Substitutions in a nanobody designed against a DUF4102 domain-containing protein

The surface covered by the nanobody spanned strands, loops and helices of a DUF4102 domain-containing protein from Gammaproteobacteria, with hydrophobic side chains lying among charged ones. All structures and outcomes were computed, and none was measured experimentally.

Target sequence: MAIQAKPLTNTEVKAAKATDKELSLHDGGGLLLFVKPSGTKTWRFRYYKTTTKKRAMMAFGAYPAVSLADARRMRDETRQLLANGIDPLINRENEHQQGDGRRQRKRATSD

Starting nanobody: QVQLVETGGGLVQPGGSLKLSCAASGSISSINNMGWYRQAPGKQRELVATMFLGLPIISEDSVKGRFTISRDNAKNTVYLQMNSLKPEDTAVYYCNAFDSYYDGEQYWGQGTQVTVSS

Predicted complex (target, then binder):
């Protein structure tokens, strides 16, 4: 079993600073805070696609507008989608009607 | 370039309701997230609710159980239904849109004032 990261605190998130390189802080469960040298802090979520098992990354928005608590909720809801076999960022292949019986979806994109 | 236009703000009494609307136009093909933030005087901008990848996410701390978000994809419009309004909800409400792919570009509307006062 891999060593699990200690969850972030609000104090750590508020105080985080990068100097020359982007800094990434880990909250666990795939949630990351990316801190740029400019001071910009963005929430990201790292995961594996359900069908291909390839790694993917998505943005949740910027701190402080998106709080640690909000980012954690976004992570948890996204993890529920993944647990149900639903990839949160859908590419062109979704046009091929995978599981489409319940949706009118989307896209250009078998939409 | 994406433009976002908010409507529906105004003055309302405590306990009242308002429905905000935000329509996106321009180069919108890459936009897959639209939602609402608010900023009260002297405070930082905070997430209120967003249609995140087709899923409604509502901030638990400030608006739990009172606000509902929905999206009309054909019109590229997101709505915020605000019920049981309180003076603490007084703020400028901003529409936000972005693409979650990588660090997609974010767009902001001009804001619409919501004032809850007796």
């Amino acid at each position: 079993m891999a060593i699990q990261a200690k969850p972030l605190t609000n104090t750590e998130v508020k105080a985080a600073k990068a100097t020359d390189k982007e800094l990434s802080l880990h909250d666990g469960g795939g949630l990351l805070l990316f801190v740029k040298p400019s001071g910009t802090k963005t929430w990201r979520f790292r995961y594996y696609k359900t069908t291909t098992k390839k790694r993917a990354m998505m943005a949740f928005g910027a701190y402080p507008a998106v709080s640690l608590a909000d980012a954690r909720r976004m992570r948890d809801e996204t993890r529920q989608l993944l647990a149900n076999g639903i990839d949160p960022l859908i590419n062109r292949e979704n046009e091929h009607q995978q599981g489409d019986g319940r949706r009118q979806r989307k896209r250009a994109t078998s939409d | 370039q994406v433009q976002l236009v908010e409507t529906g703000g105004g003055l309302v009494q405590p306990g009242g309701s308002l429905k905000l609307s935000c329509a996106a136009s321009g180069s919108i093909s890459s936009i897959n997230n639209m939602g609402w933030y608010r900023q009260a005087p002297g405070k930082q901008r905070e997430l209120v609710a967003t249609m995140f990848l087709g899923l409604p996410i509502i901030s638990e701390d400030s608006v739990k159980g009172r606000f509902t978000i929905s999206r009309d994809n054909a019109k590229n419009t997101v709505y915020l239904q605000m019920n049981s309004l309180k003076p603490e909800d007084t703020a400028v409400y901003y529409c936000n849109a972005f693409d979650s792919y990588y660090d997609g570009e974010q767009y902001w509307g001009q804001g619409t004032q919501v004032t809850v006062s007796s």

Numbering is sequential along each chain rather than by an antibody scheme. Initially, the binder's framework met target Pro64, Ala65, Val66 and Asp70, its CDR2 loop covered a hydrophobic patch, and CDR3 lay against the strand bearing target Ala59. Each trial modified the best design so far and was compared with it.

Trial 1. The substitution p.Phe52Pro replaced a CDR2 ring that rested on target Met58 and Phe60. Carrying it, the binder was predicted to interact far more weakly with the target. No reliable pose emerged. Proline offers less hydrophobic surface and constrains the backbone, and either could have undone the fit.

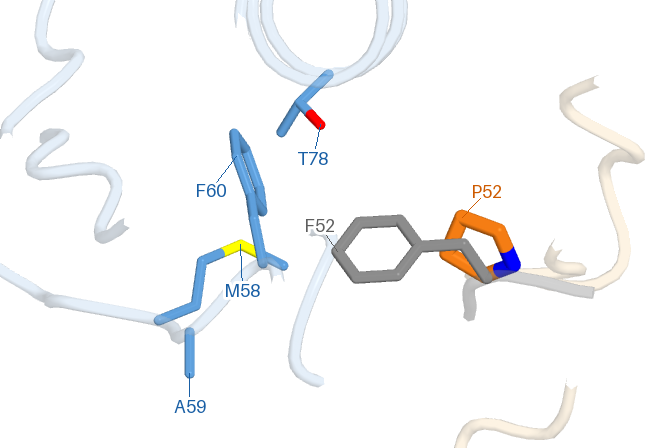
Position of p.Phe52Pro near target Met58, Phe60 and Thr78, with the old side chain gray, the new one orange and target residues blue. Throughout, dashed lines are the polar contacts of just the one model drawn; a bond that most other predictions lack is treated as absent in the text.

Trial 2. In p.Ile57Met/p.Ser100Ile, the CDR2 isoleucine had grazed target Met74 and Glu77, while the CDR3 serine had touched Met58 and hydrogen-bonded to the Ala59 backbone. Following these substitutions, predicted binding was essentially unaltered. Binder Met57 packed against target Met74, and Ile100 reached target Leu89, keeping the main-chain hydrogen bond but lacking the hydroxyl's. Gains and losses may have cancelled.

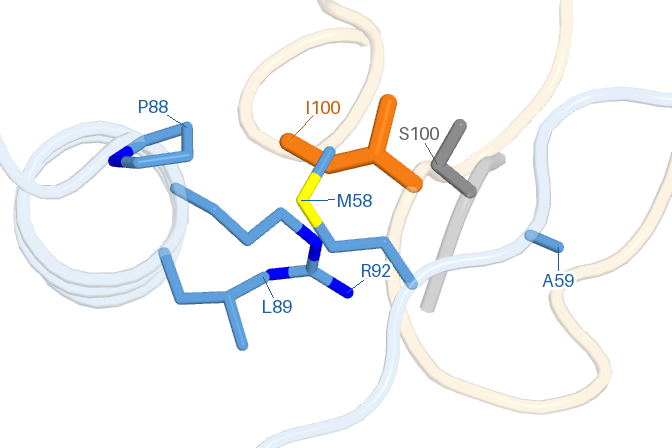
The p.Ser100Ile site with target Met58, Ala59 and Leu89.

Trial 3. The pair p.Ile57Thr/p.Tyr102Asn altered light contacts with target Met74 and Glu77 (from CDR2) and Ala59 (from CDR3). The calculations suggested much poorer binding, and the binder could not be placed with confidence. Both replacements were smaller and more polar, but such faint original contacts did not explain the loss.

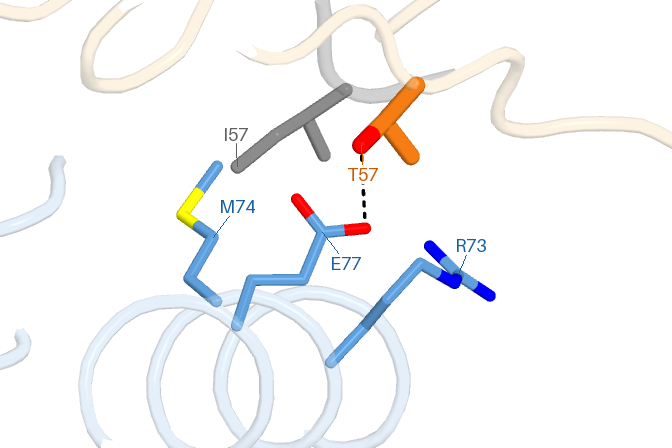
The p.Ile57Thr site with target Arg73, Met74 and Glu77.

Trial 4. In CDR2, p.Thr50Glu/p.Leu55Ile changed a threonine skimming target Met74 and a leucine lying on Leu81. According to the model, the pair likely diminished binding greatly. The pose became uncertain. A carboxylate beside methionine or altered branching against leucine could have been responsible.

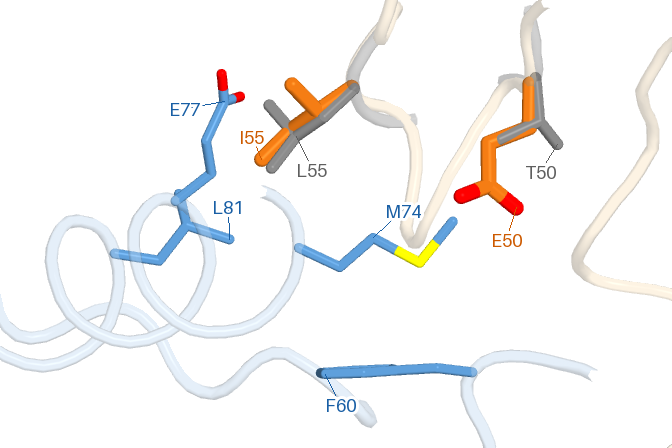
The p.Thr50Glu/p.Leu55Ile sites with target Phe60, Met74, Glu77 and Leu81.

Trial 5. The substitutions p.Ile58Tyr/p.Tyr101Met affected a CDR2 residue just reaching target Arg73 and a CDR3 ring resting on Leu89. Predicted binding worsened sharply, leaving no dependable pose. Added bulk at binder position 58 and loss of the ring at 101 were both plausible causes.

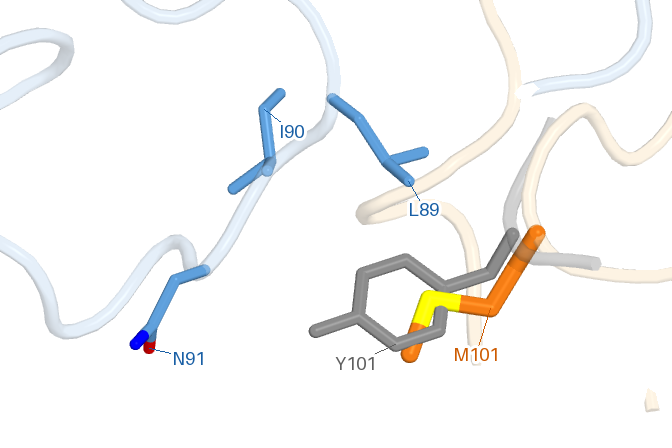
The p.Tyr101Met site with target Leu89, Ile90 and Asn91.

Trial 6. In CDR3, p.Asp103Trp replaced an aspartate salt-bridged to target Arg44. With tryptophan, the modelled interaction roughly matched that of the best design so far. The indole only brushed target Arg44 and Ala59, which suggested that the salt bridge was dispensable in this setting.

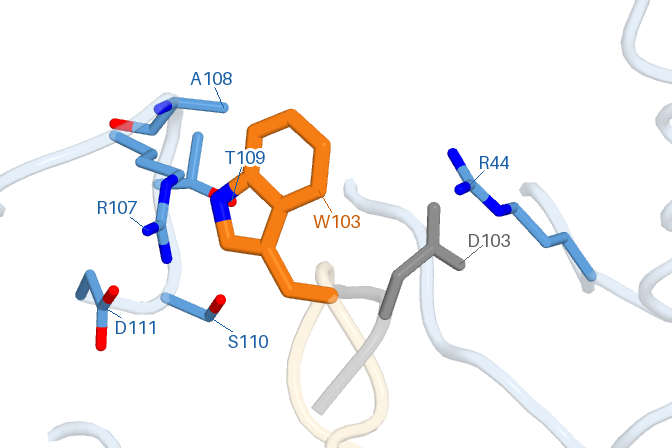
The p.Asp103Trp site with target Arg44 and residues Arg107 to Asp111.

Trial 7. The substitution p.Tyr102His changed the CDR3 ring that grazed target Ala59. Afterwards, computed binding remained about the same. Histidine found no lasting contact, and the pose shifted, with binder Leu53 taking over target Leu81 from Leu55. The tyrosine apparently contributed little in this design.

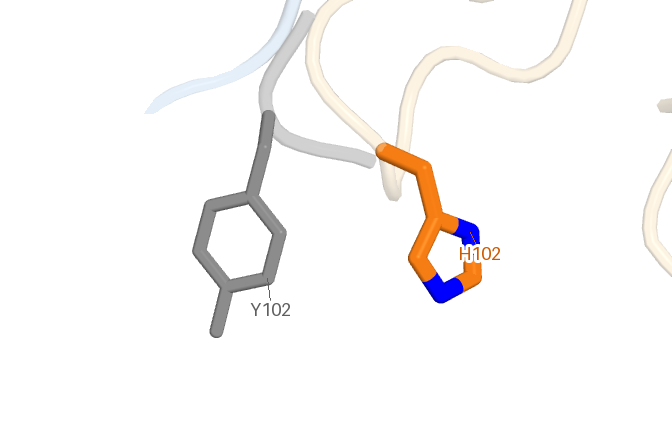
Close-up of p.Tyr102His, with no target residue near enough to be drawn.

Trial 8. With p.Tyr101Phe, the CDR3 ring on target Leu89 lost its hydroxyl. The prediction pointed to largely unchanged binding. Phenylalanine retained target Leu89 and also touched Arg92, so the ring alone seemed sufficient for this packing.

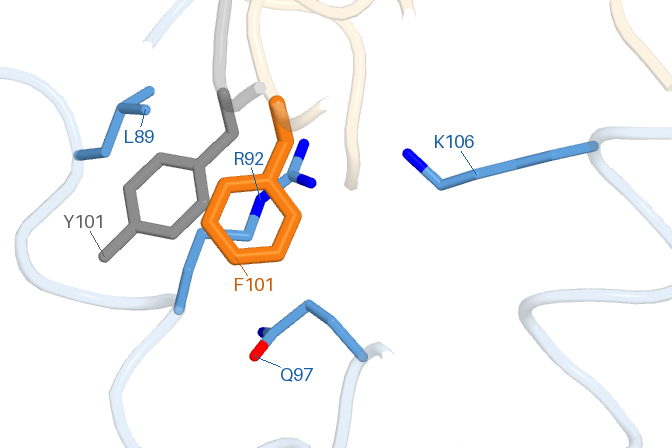
The p.Tyr101Phe site with target Leu89, Arg92, Gln97 and Lys106.

Trial 9. The substitution p.Ser100Thr added a methyl group to the serine that met target Met58 and Ala59. In the model, this likely had little effect on binding. The pose shifted and the side-chain hydrogen bond disappeared, but the main-chain bond to target Ala59 persisted. As in trial 2, the backbone seemed to matter more than the hydroxyl.

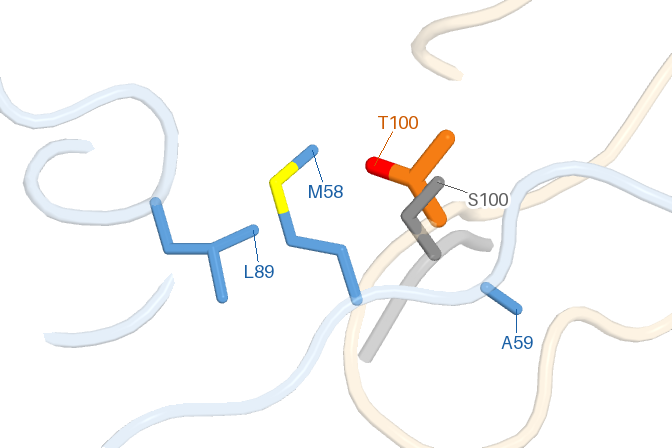
The p.Ser100Thr site with target Met58, Ala59 and Leu89.

Trial 10. In CDR2, p.Leu53Ile reshaped a side chain lying against target Met58, Pro88 and Leu89. Predicted binding improved, and this variant became the best design so far. Isoleucine kept target Met58 and Pro88 but gave up Leu89, so added contacts did not explain the gain. Its branching near the backbone may have suited the loop.

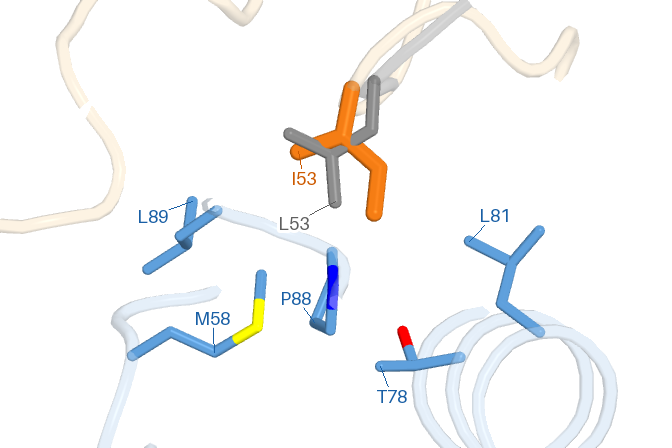
The p.Leu53Ile site with target Met58, Leu81, Pro88 and Leu89.

Trial 11. The substitution p.Ser59His enlarged a CDR2 residue that lightly touched target Asp70 and Arg73. Carrying histidine, the binder formed a weaker predicted interaction. His59 made a backbone hydrogen bond with target Arg73 and packed against Met74, and binder Asp61 paired with that arginine. However, framework Gln44 left target Pro64, suggesting that the larger residue disturbed the framework's seating.

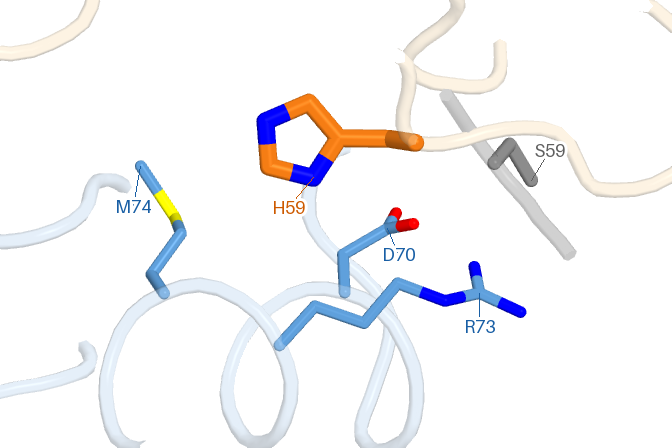
The p.Ser59His site with target Asp70, Arg73 and Met74.

Trial 12. With p.Leu55Glu, a charge replaced the CDR2 leucine on target Leu81. Following this substitution, computed binding was greatly reduced, and no credible pose was found. Glutamate probably suited neither the hydrophobic partner nor the like charge of nearby target Glu77.

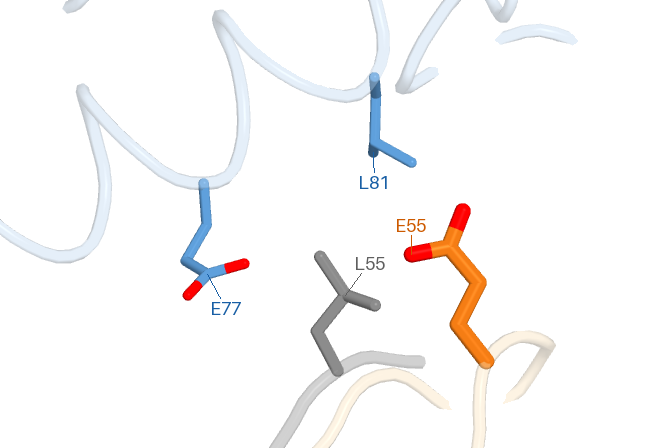
The p.Leu55Glu site with target Glu77 and Leu81.

Trial 13. The pair p.Ser59Asp/p.Asp103Leu changed the serine near target Asp70 and Arg73 and the aspartate paired with Arg44. The calculations indicated far poorer binding. Binder Asp59 only grazed target Arg73, Leu103 lay on target Met57 and Met58, and the shifted pose lost the Pro64 contact. Since trial 6 had tolerated losing the salt bridge, repulsion from target Asp70 was a plausible but untested cause.

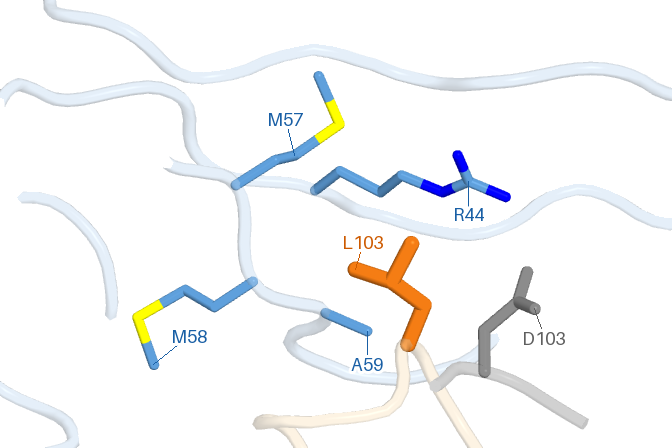
The p.Asp103Leu site with target Arg44, Met57, Met58 and Ala59.

Trial 14. In CDR3, p.Gly104Trp put a large ring on a residue with no persistent target contact. According to the model, it likely diminished binding. Tryptophan packed against target Thr42, Ala59 and Gly61, but the pose moved and binder Asp99 lost a salt bridge to target Arg92. Accommodating the ring may have cost more than its packing returned.

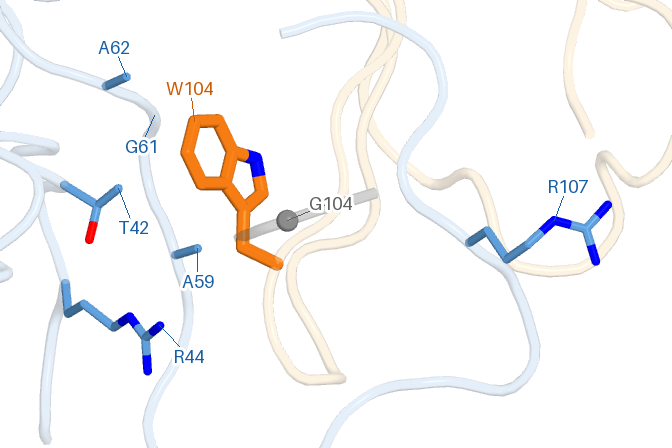
The p.Gly104Trp site with target Thr42, Arg44, Ala59 and Gly61.

Trial 15. In CDR1, p.Ile31Tyr replaced a residue with no persistent target contact. Predicted binding improved, and the tyrosine was carried forward alongside Ile53. It only brushed target Arg92, but binder Ile57 now packed against target Arg73, and binder Phe98 against target Ala59 and Gly61. The benefit was therefore probably indirect.

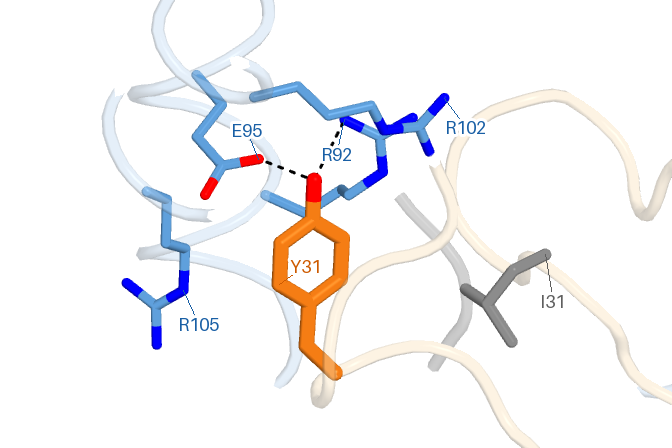
The p.Ile31Tyr site with target Arg92, Glu95, Arg102 and Arg105.

Trial 16. The substitution p.Asn32Asp charged a CDR1 residue at the edge of target Arg92. With aspartate, the modelled interaction was far weaker than that of the best design so far. A salt bridge to that arginine formed, yet binder Tyr102 lost its packing there and Ile57 left target Arg73. The new pairing may have displaced more useful contacts.

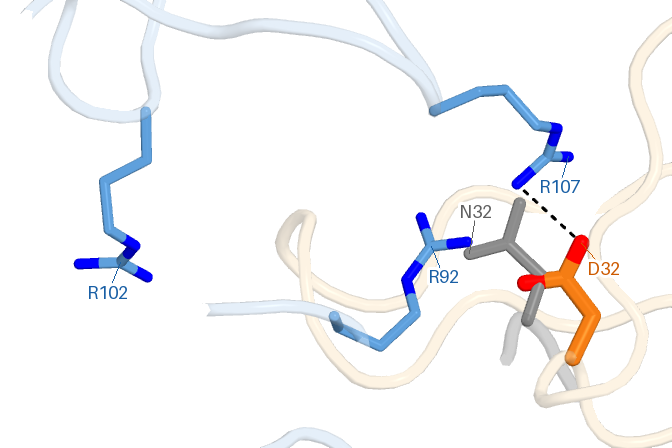
The p.Asn32Asp site with target Arg92, Arg102 and Arg107.

Trial 17. In p.Tyr31Leu/p.Tyr102Gly, the first tyrosine had grazed target Arg92, while the second had come to lie on Arg92 and His96, hydrogen-bonding to the latter. Following these substitutions, predicted binding was reduced. Leu31 made no lasting contact, and Gly102 skimmed target Arg44 and Ala59. In the shifted pose, binder Ile53 left target Leu81 and Tyr101 left target His96. Removing either ring could have contributed.

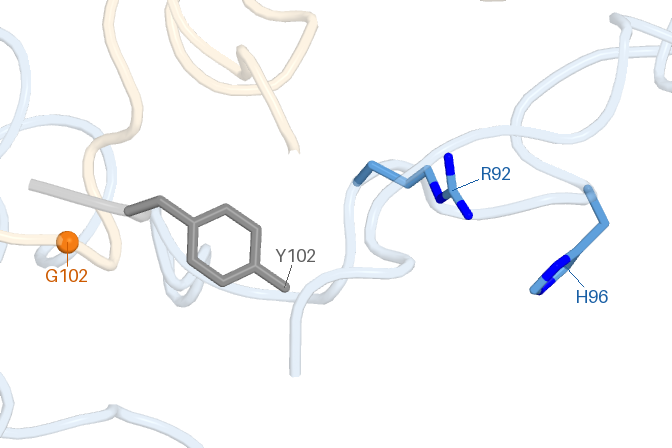
The p.Tyr102Gly site with target Arg92 and His96.

Trial 18. In CDR3, p.Tyr102Gly/p.Asp103Glu removed the ring on target Arg92 and His96 and lengthened the acid paired with Arg44. The calculations suggested better binding, and both substitutions were kept. Glu103 preserved the salt bridge, while Gly102 only grazed target Ala59. A more flexible loop and a longer reach may have worked together, though neither was tested alone. Glycine at 102 was evidently not harmful in every combination.

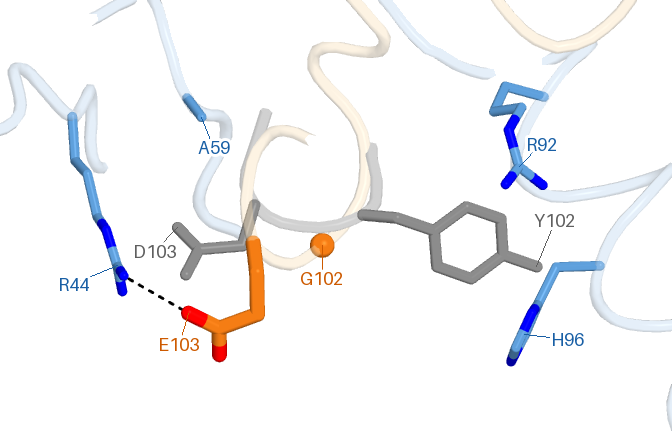
The p.Tyr102Gly/p.Asp103Glu sites with target Arg44, Ala59, Arg92 and His96.

The best design overall carried p.Ile31Tyr/p.Leu53Ile/p.Tyr102Gly/p.Asp103Glu. It was predicted to bind far better than the starting nanobody, and its interface was modelled with confidence.

Final nanobody: QVQLVETGGGLVQPGGSLKLSCAASGSISSYNNMGWYRQAPGKQRELVATMFIGLPIISEDSVKGRFTISRDNAKNTVYLQMNSLKPEDTAVYYCNAFDSYGEGEQYWGQGTQVTVSS

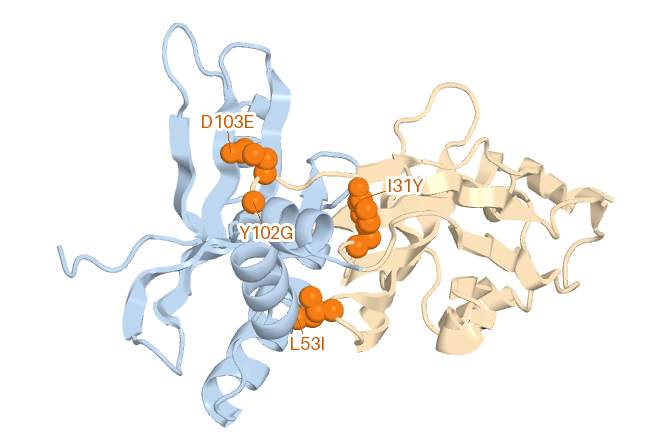
The final complex, with the target pale blue, the binder pale orange and side chains differing from the start as orange spheres.

For this target, the predictions favored hydrophobic CDR2 side chains, with Phe52 over target Met58, Phe60 and Met74, and Ile53 and Leu55 on target Leu81. In CDR3, they favored Phe98 over target Ala59 to Gly61, a main-chain hydrogen bond from position 100 to target Ala59, and an aromatic ring at 101 against target Leu89 and the Arg92 helix. Tyrosine was preferred at 31, as was Gly102 combined with Glu103. Binder Asp99 and Glu103 paired with target Arg92 and Arg44, respectively, while a small Ser59 hydrogen-bonded to target Asp70 and framework Tyr37, Gln44 and Leu47 held the target's Pro64 to Val66 loop.

The predictions disfavored proline at binder position 52, acids at 32 and 55, and bulky rings at 59 and 104. New salt bridges or extra packing did not improve predicted binding when established contacts elsewhere were given up for them.